Antibody swaps against an HTH dtxR-type protein from Hornefia

The binder, an antibody Fv, covered a patch of helix and neighbouring strands on an HTH dtxR-type domain-containing protein from Hornefia. Nothing here was made or assayed, so structures and binding effects alike are predictions.

Target sequence: MKLTSSHLKYLLAIYEIAKETPEVSSSGIARKLSVSKPSVSTMLVSLQERGFLVKERYGKVHLTDSGYQIARRISENVDTLVDNLPKTGLALTSGEIHAIACIVATEMPDKNFTSV

Starting Fv: VH: QVQLQETGGGLVQPGGSMKISCVTSGFIFRNYDMSWVRQSPGKGLEWVAEIQNYYSGGTTYYAPSVKGRFTVSRDDSQNMVYLQMNNLRAEDTGIYYCAQVLGDAGAFLYWGQGTTVTVSS VL: DIVLTQTPLTLPVSPGQRATISCRASQSLIYDGDDYLNWYQQKPGQPPKLLVHAASILASGVPARFSGSGSGTDFTLTIHPVEPEDFATYYCQQGYSRILTFGGGTKLEIK

In silico complex, binder last:
């Protein structure tokens, strides 16, 4: 079954939070994605059923090996987009550049973004 | 289809020992914490023991009423969880369920049908 | 241990009515903004079935006539409208402590 862009946004968010802090929490995910905590809970149950993460009691989240592989691939595309979006001439903040890169990478997960 | 099935219950004398098992299918077993919960007319539902998933380190936890007497373990290659019960007492009598732990709020999502343990002389 | 006190012990209702079941915890069940209180339905000869987790999140496949509310120490399970298949015993359970505990149960009976 193919992952939705929403699934990929969650996996990417978890991956990015894990680079900044030693523990990934449900509340941290909710803040990063600007979604409700019940929405986070529902999505985390789904992603765990699919084998991409584990949610412990007290809200701690771990990516599995397969979840990590997917999130890492998406994150690499984000990095390529972040490097190249400033070249478009649009007046974008660094936050806007990252947000656009995440949208593109999660909506087009099979695209290989390479720098020319 | 998620399935959990407990086996190994029966009659045992006080002070005796028994091992009960739970075979699971239909989910990625090593990714889930598993618990044993028992039920009796006198005490209702009582959590007994829990064992964490592979990614959380497989740590075990016990209710005070059974700590030192019961040992929970798992075999991720066979999708099984076990409960070794030693020095059994009359108050350990009940139906023993294995349950899949949902990390959200420590809920128990899927339960087996249970196996009956009777501790009587 | 965290004590969960359910009221009432027995709740007679007629089909079509509203049923309200209370669970009171001996201490707050909030961790990191989440309430660690869950609700189960149990029919004779069956294991418990999860209805609500984290106080208010309905488990998959559970009818919308069930709802959970409350926070901290006081929690409510509401069934509206009550259907004939809802006559059963209902339990609350806390997952806040490493030592998990259940309420004593509320038996929903036909009036």
């Amino acid at each position: 079954m193919k992952l939705t862009s929403s699934h990929l946004k969650y996996l990417l968010a978890i991956y990015e939070i894990a680079k900044e802090t030693p523990e990934v929490s449900s509340s941290g995910i909710a803040r990063k994605l600007s979604v409700s905590k019940p929405s986070v809970s529902t999505m985390l149950v789904s992603l765990q059923e699919r084998g991409f993460l584990v949610k412990e009691r007290y809200g701690k989240v771990h990516l599995t090996d397969s979840g990590y592989q997917i999130a890492r691939r998406i994150s690499e595309n984000v990095d390529t987009l972040v490097d190249n979006l400033p070249k478009t001439g649009l007046a974008l903040t660094s936050g806007e550049i990252h947000a656009i890169a995440c949208i593109v990478a999660t909506e087009m997960p099979d695209k290989n973004f390479t720098s020319v | 289809q998620v399935q959990l099935q407990e086996t190994g219950g029966g009659l045992v004398q006080p002070g005796g020992s028994m091992k009960i098992s739970c075979v699971t299918s239909g989910f990625i077993f090593r990714n889930y914490d598993m618990s044993w919960v028992r039920q009796s007319p006198g005490k209702g539902l009582e959590w007994v023991a829990e064992i964490q998933n592979y990614y959380s380190g497989g740590t075990t936890y016990y209710a005070p009423s059974v700590k030192g007497r019961f040992t929970v373990s798992r075999d991720d290659s066979q999708n099984m969880v076990y409960l070794q019960m030693n020095n059994l007492r009359a108050e350990d009598t009940g139906i023993y369920y294995c349950a899949q732990v949902l990390g959200d709020a420590g809920a128990f999502l899927y339960w087996g049908q249970g196996t009956t343990v009777t501790v009587s002389s | 241990d965290i004590v969960l006190t359910q009221t009432p012990l027995t709740l007679p209702v007629s089909p079509g009515q509203r049923a309200t079941i209370s669970c009171r915890a001996s201490q707050s069940l909030i961790y990191d903004g989440d309430d660690y209180l869950n609700w189960y339905q149990q029919k004779p000869g069956q294991p418990p079935k999860l209805l609500v987790h984290a106080a208010s999140i309905l488990a998959s496949g559970v009818p919308a006539r069930f709802s959970g509310s409350g926070s901290g120490t006081d929690f409510t399970l509401t069934i509206h409208p009550v259907e004939p298949e809802d006559f059963a015993t209902y339990y609350c359970q806390q997952g806040y402590s490493r030592i998990l505990t259940f309420g004593g149960g509320t038996k929903l009976e036909i009036k």

Numbering is sequential along each chain; H: and L: mark the heavy and light chains, and target residues have no prefix. The heavy loops lay across S41, Q48 and the V54–E56 strand, while the light loops met K37, P38, R57 and Y58. The starting Fv served as the first lead.

The first mutant, H:Y32L with H:N53M, was expected to reduce affinity. Leucine still leaned on Q48, and methionine in CDR-H2 reached beyond V54 to E56. However, H:N31 lost its backbone hydrogen bond to Q48, perhaps outweighing a new bond from H:Y110 to E49.

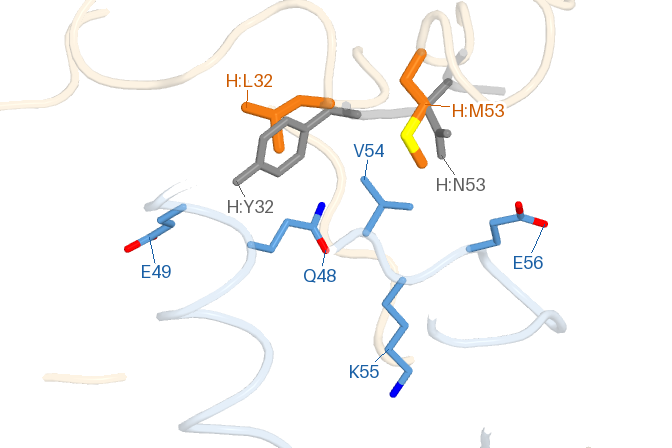
H:N53M and H:Y32L near Q48, V54 and E56, with old side chains gray, new ones orange and target residues blue. Dashes in these pictures mark polar contacts in a single prediction; the text follows the consensus of the predictions, so the two can differ.

Combining H:I28H, H:Y32H and H:E50D was also expected to reduce affinity. The CDR-H1 histidines settled against G51 and hydrogen-bonded to Q48, respectively, and the aspartate formed a salt bridge with R57. These apparent gains leave the result unexplained.

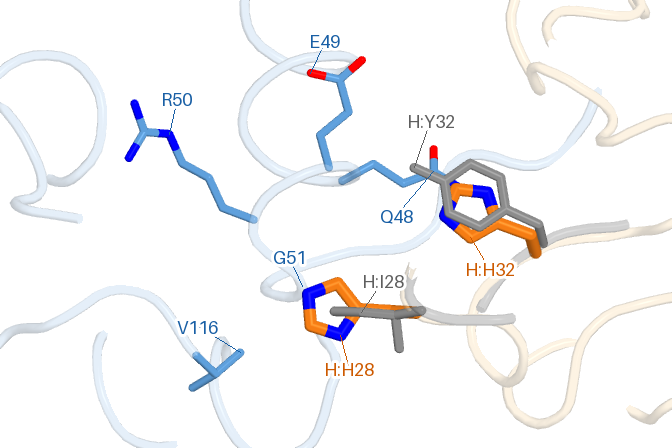
H:I28H and H:Y32H near Q48 and G51.

With L:D32T and L:L100M, expected affinity was essentially unchanged, and the lead stayed. Threonine in CDR-L1 gave up the hydrogen bond to S27 but kept the backbone bond to K37, while methionine rested on R57 as leucine had. The S27 bond therefore seemed dispensable.

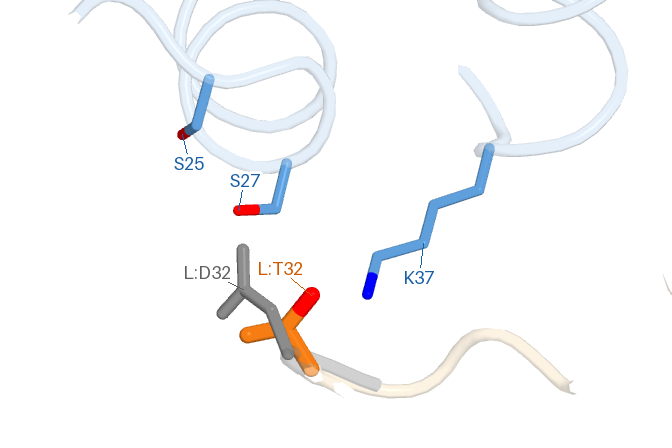
L:D32T beside S27 and K37.

H:Y32L, L:D34L and the framework swap L:H53L were together expected to reduce affinity. None of the leucines held a steady contact. The salt bridge from L:D34 to K37 disappeared, as did the hold of H:N31 and H:Y32 on Q48, so the cost could have come from either chain.

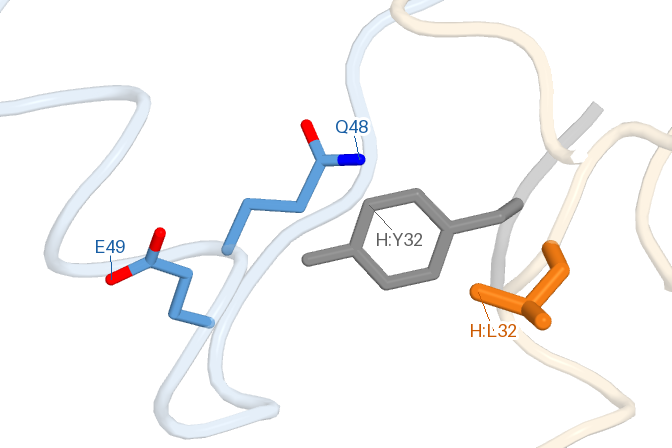
H:Y32L beside Q48 and E49.

For H:G103E, H:D104H and L:L100E, the expectation was reduced affinity. The light-chain glutamate paired with R57, but in CDR-H3 the histidine kept only the S41 hydrogen bond, losing the salt bridge to K55. The glutamate replacing glycine lay against K55 and E56, where its bulk or charge may have been unwelcome.

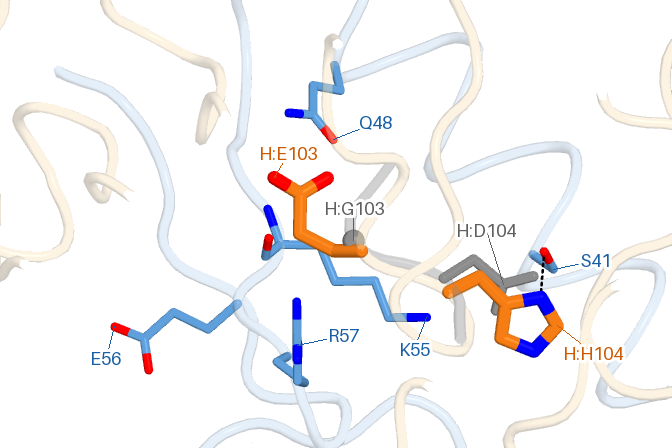
H:G103E and H:D104H near S41, K55 and E56.

The mutant carrying H:Y32D, H:Y55N and L:Y31D was expected to reduce affinity sharply. No reliable bound arrangement emerged. The tyrosines had covered Q48, V54 and T64, and Y58, respectively, and small polar replacements probably removed too much packing surface at once.

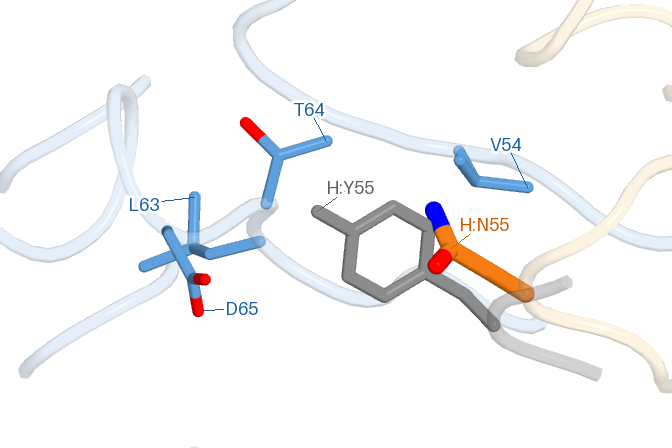
H:Y55N near V54, T64 and D65.

H:N31L, H:Y55R and L:I99L were expected to enhance affinity. Leucine in CDR-H1 kept the backbone bond to Q48 and extended its packing from V54 to G51 and T64, plausibly suiting this uncharged patch. Arginine lay along V54 and H62, bonding to the backbone of L63 where tyrosine had bonded to that of D65. L:L99 made no lasting contact. This mutant became the current lead.

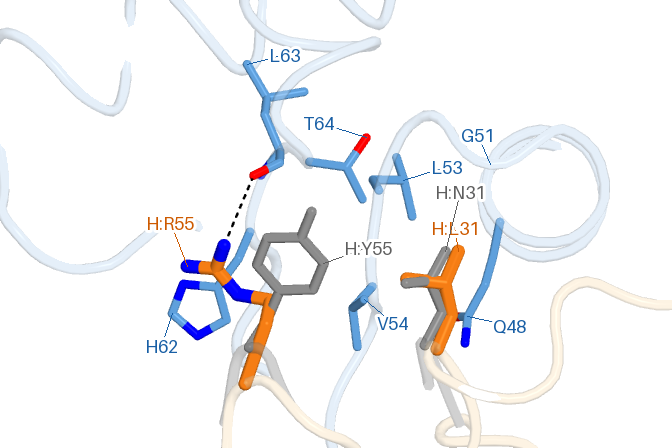
H:Y55R and H:N31L near G51, V54, H62 and T64.

Adding H:V101T, H:D104S and H:F108L in CDR-H3 was expected to enhance affinity further. Serine kept the S41 hydrogen bond without the K55 salt bridge, suggesting that the bridge was not essential, and the other swaps had little contact with the target. Elsewhere, H:N53 bonded to E56 and H:R55 to H62, although H:D33 now sat near the like-charged E56. All three swaps were carried forward.

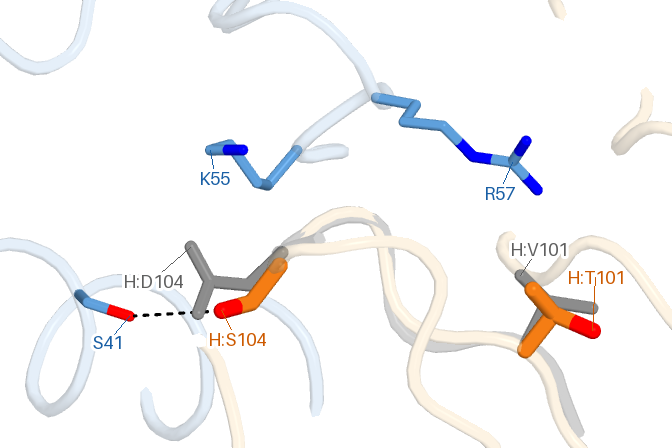
H:D104S and H:V101T near S41, K55 and R57.

Reduced affinity was expected from H:I28L, L:Y36E and L:Y96F. The leucine remained peripheral, and phenylalanine preserved the backbone bond to Y58. Glutamate, however, abandoned the packing on R57 and Y58 and the bond to the Y58 backbone, a likely cost. The recently gained bonds to E56 and H62 also went.

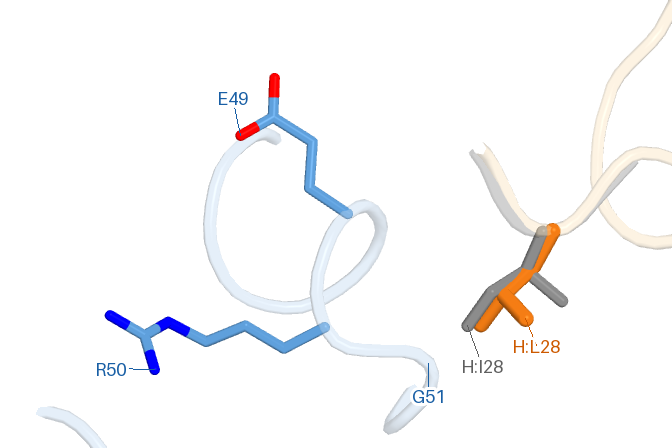
H:I28L near E49, R50 and G51.

H:G103A, L:D32Y and L:L100I were expected to reduce affinity greatly. In the current lead, H:G103 and L:D32 made backbone bonds to K55 and K37, and L:L100 only grazed R57. The mutant could not be placed with confidence, so crowding by alanine or tyrosine is only a guess.

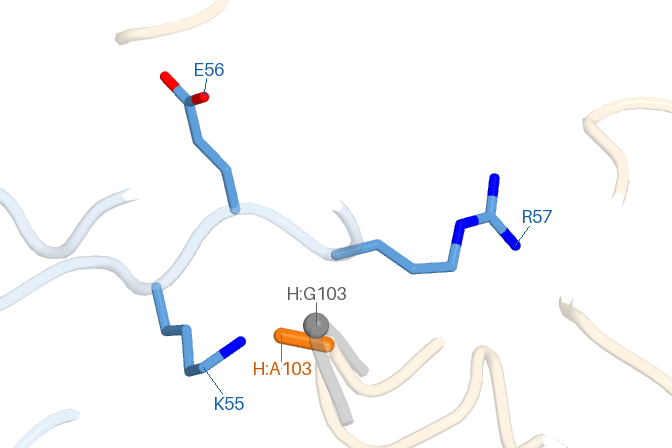
H:G103A beside K55, E56 and R57.

Next came H:Y32F, H:R55F and L:I57L, which were expected to reduce affinity. Packing persisted, including on P38 in the case of the leucine, but the phenylalanines could not make the hydrogen bonds to the E49 backbone and H62. The bonds to E56 and S41 vanished too, suggesting that packing alone was insufficient.

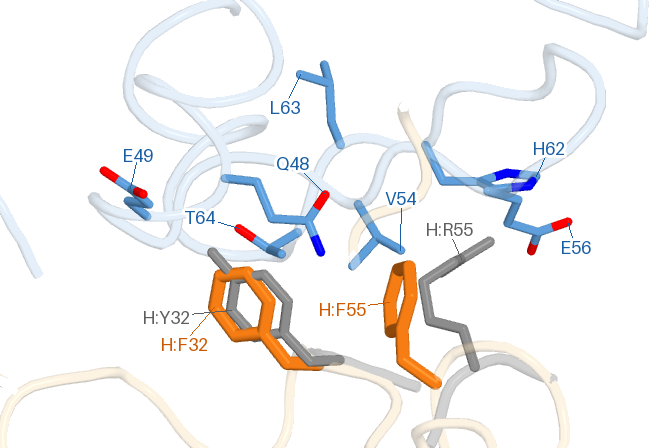
H:R55F and H:Y32F near Q48, E49, V54 and H62.

A large reduction in affinity was expected for H:Y32N, H:S104K and L:Y96V. The original residues had engaged Q48 and E49, S41, and Y58, respectively, and the mutant gave no dependable complex. Lysine may have been repelled by K55, though the lost aromatic rings could matter as much.

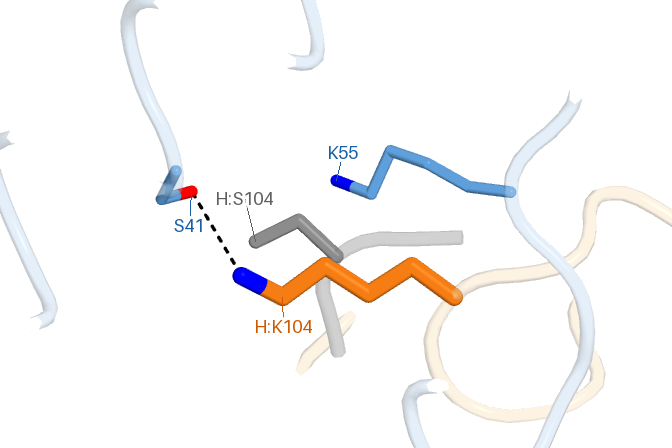
H:S104K near S41 and K55.

The pair L:G33F and L:Y96M was expected to reduce affinity steeply. Local contacts explain little: phenylalanine merely brushed K37, as glycine had, and methionine retained the backbone bond to Y58. Heavy-chain bonds to E56 and S41 were lost, perhaps because reshaped light loops shifted the whole Fv.

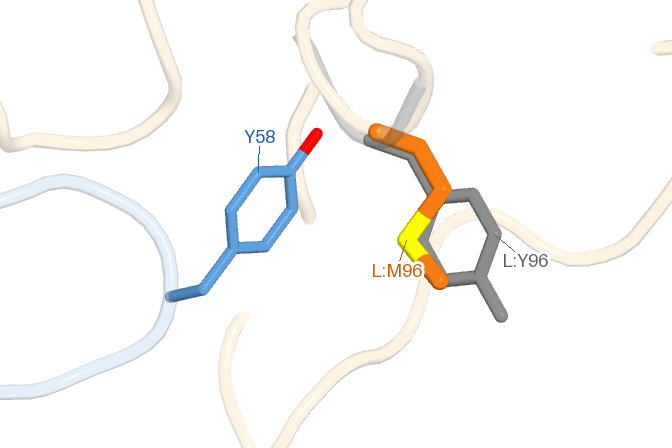
L:Y96M beside Y58.

Together, H:Q52G and H:L109Q were expected to enhance affinity. Neither residue at H:52 engaged the target, and the new CDR-H3 glutamine only skimmed V45 and E49. The benefit was probably indirect, since salt bridges appeared from H:D33 to R57 and from H:R55 to E56. This mutant took over as the current lead.

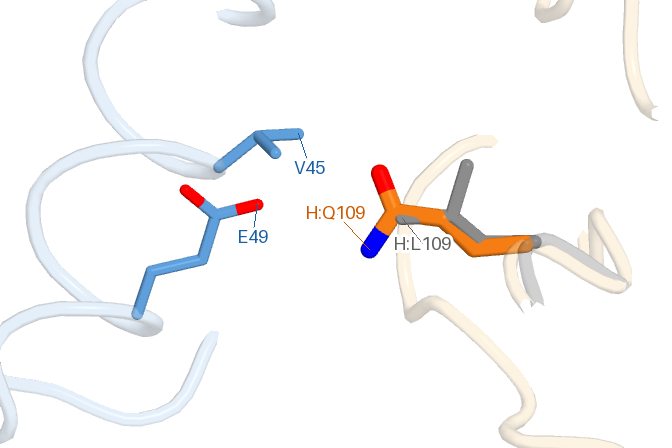
H:L109Q near V45 and E49.

H:N53K, L:D32Y and L:S97W were expected to reduce affinity markedly. Lysine replaced a hydrogen bond to E56 with a salt bridge and took up packing on V54, which H:R55 lost. Tyrosine forfeited the backbone bond to K37, tryptophan scarcely reached Y58, and L:Y36 lost its bond to the Y58 backbone. The larger side chains may have unseated their neighbours.

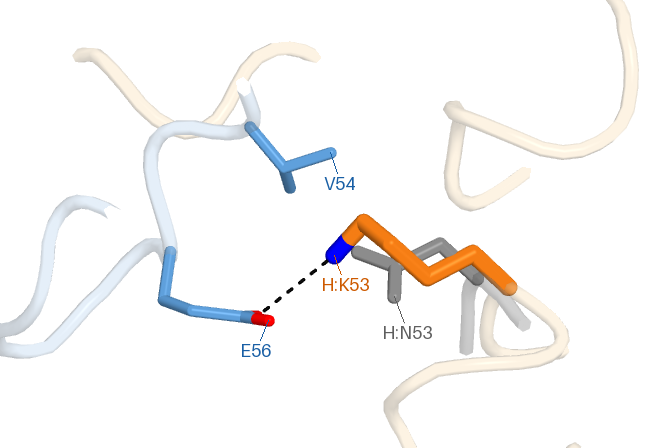
H:N53K near V54 and E56.

The best design carried H:N31L, H:Q52G, H:Y55R, H:V101T, H:D104S, H:F108L, H:L109Q and L:I99L. It had a confidently modelled interface and was expected to enhance affinity greatly over the start.

Its sequence was: VH: QVQLQETGGGLVQPGGSMKISCVTSGFIFRLYDMSWVRQSPGKGLEWVAEIGNYRSGGTTYYAPSVKGRFTVSRDDSQNMVYLQMNNLRAEDTGIYYCAQTLGSAGALQYWGQGTTVTVSS VL: DIVLTQTPLTLPVSPGQRATISCRASQSLIYDGDDYLNWYQQKPGQPPKLLVHAASILASGVPARFSGSGSGTDFTLTIHPVEPEDFATYYCQQGYSRLLTFGGGTKLEIK

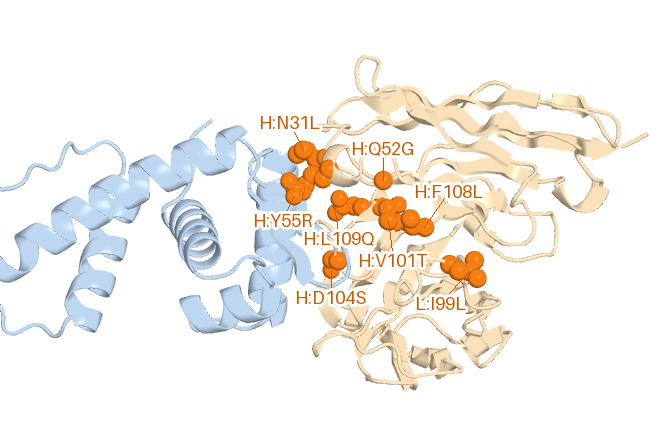
The final complex, with the target pale blue, the binder pale orange and side chains that differ from the start as orange spheres.

No swap was tried alone, so the lessons rest on combinations. On the heavy chain, the predictions favored leucine at H:31 over V54 and T64, tyrosine at H:32 against Q48 and E49, and asparagine at H:53 and arginine at H:55 around E56 and H62. They also favored acids at H:33 and H:50 facing R57, glycine at H:103 beside K55, and serine at H:104 for S41. On the light chain, they favored aspartate at L:34 for K37, isoleucine at L:57 on P38, and tyrosines at L:31, L:36 and L:96 around Y58. They weighed against replacing the contacting tyrosines at H:32 or on the light chain, placing aromatic bulk at L:32 or L:33, enlarging H:G103, and adding a salt bridge at the expense of surrounding contacts.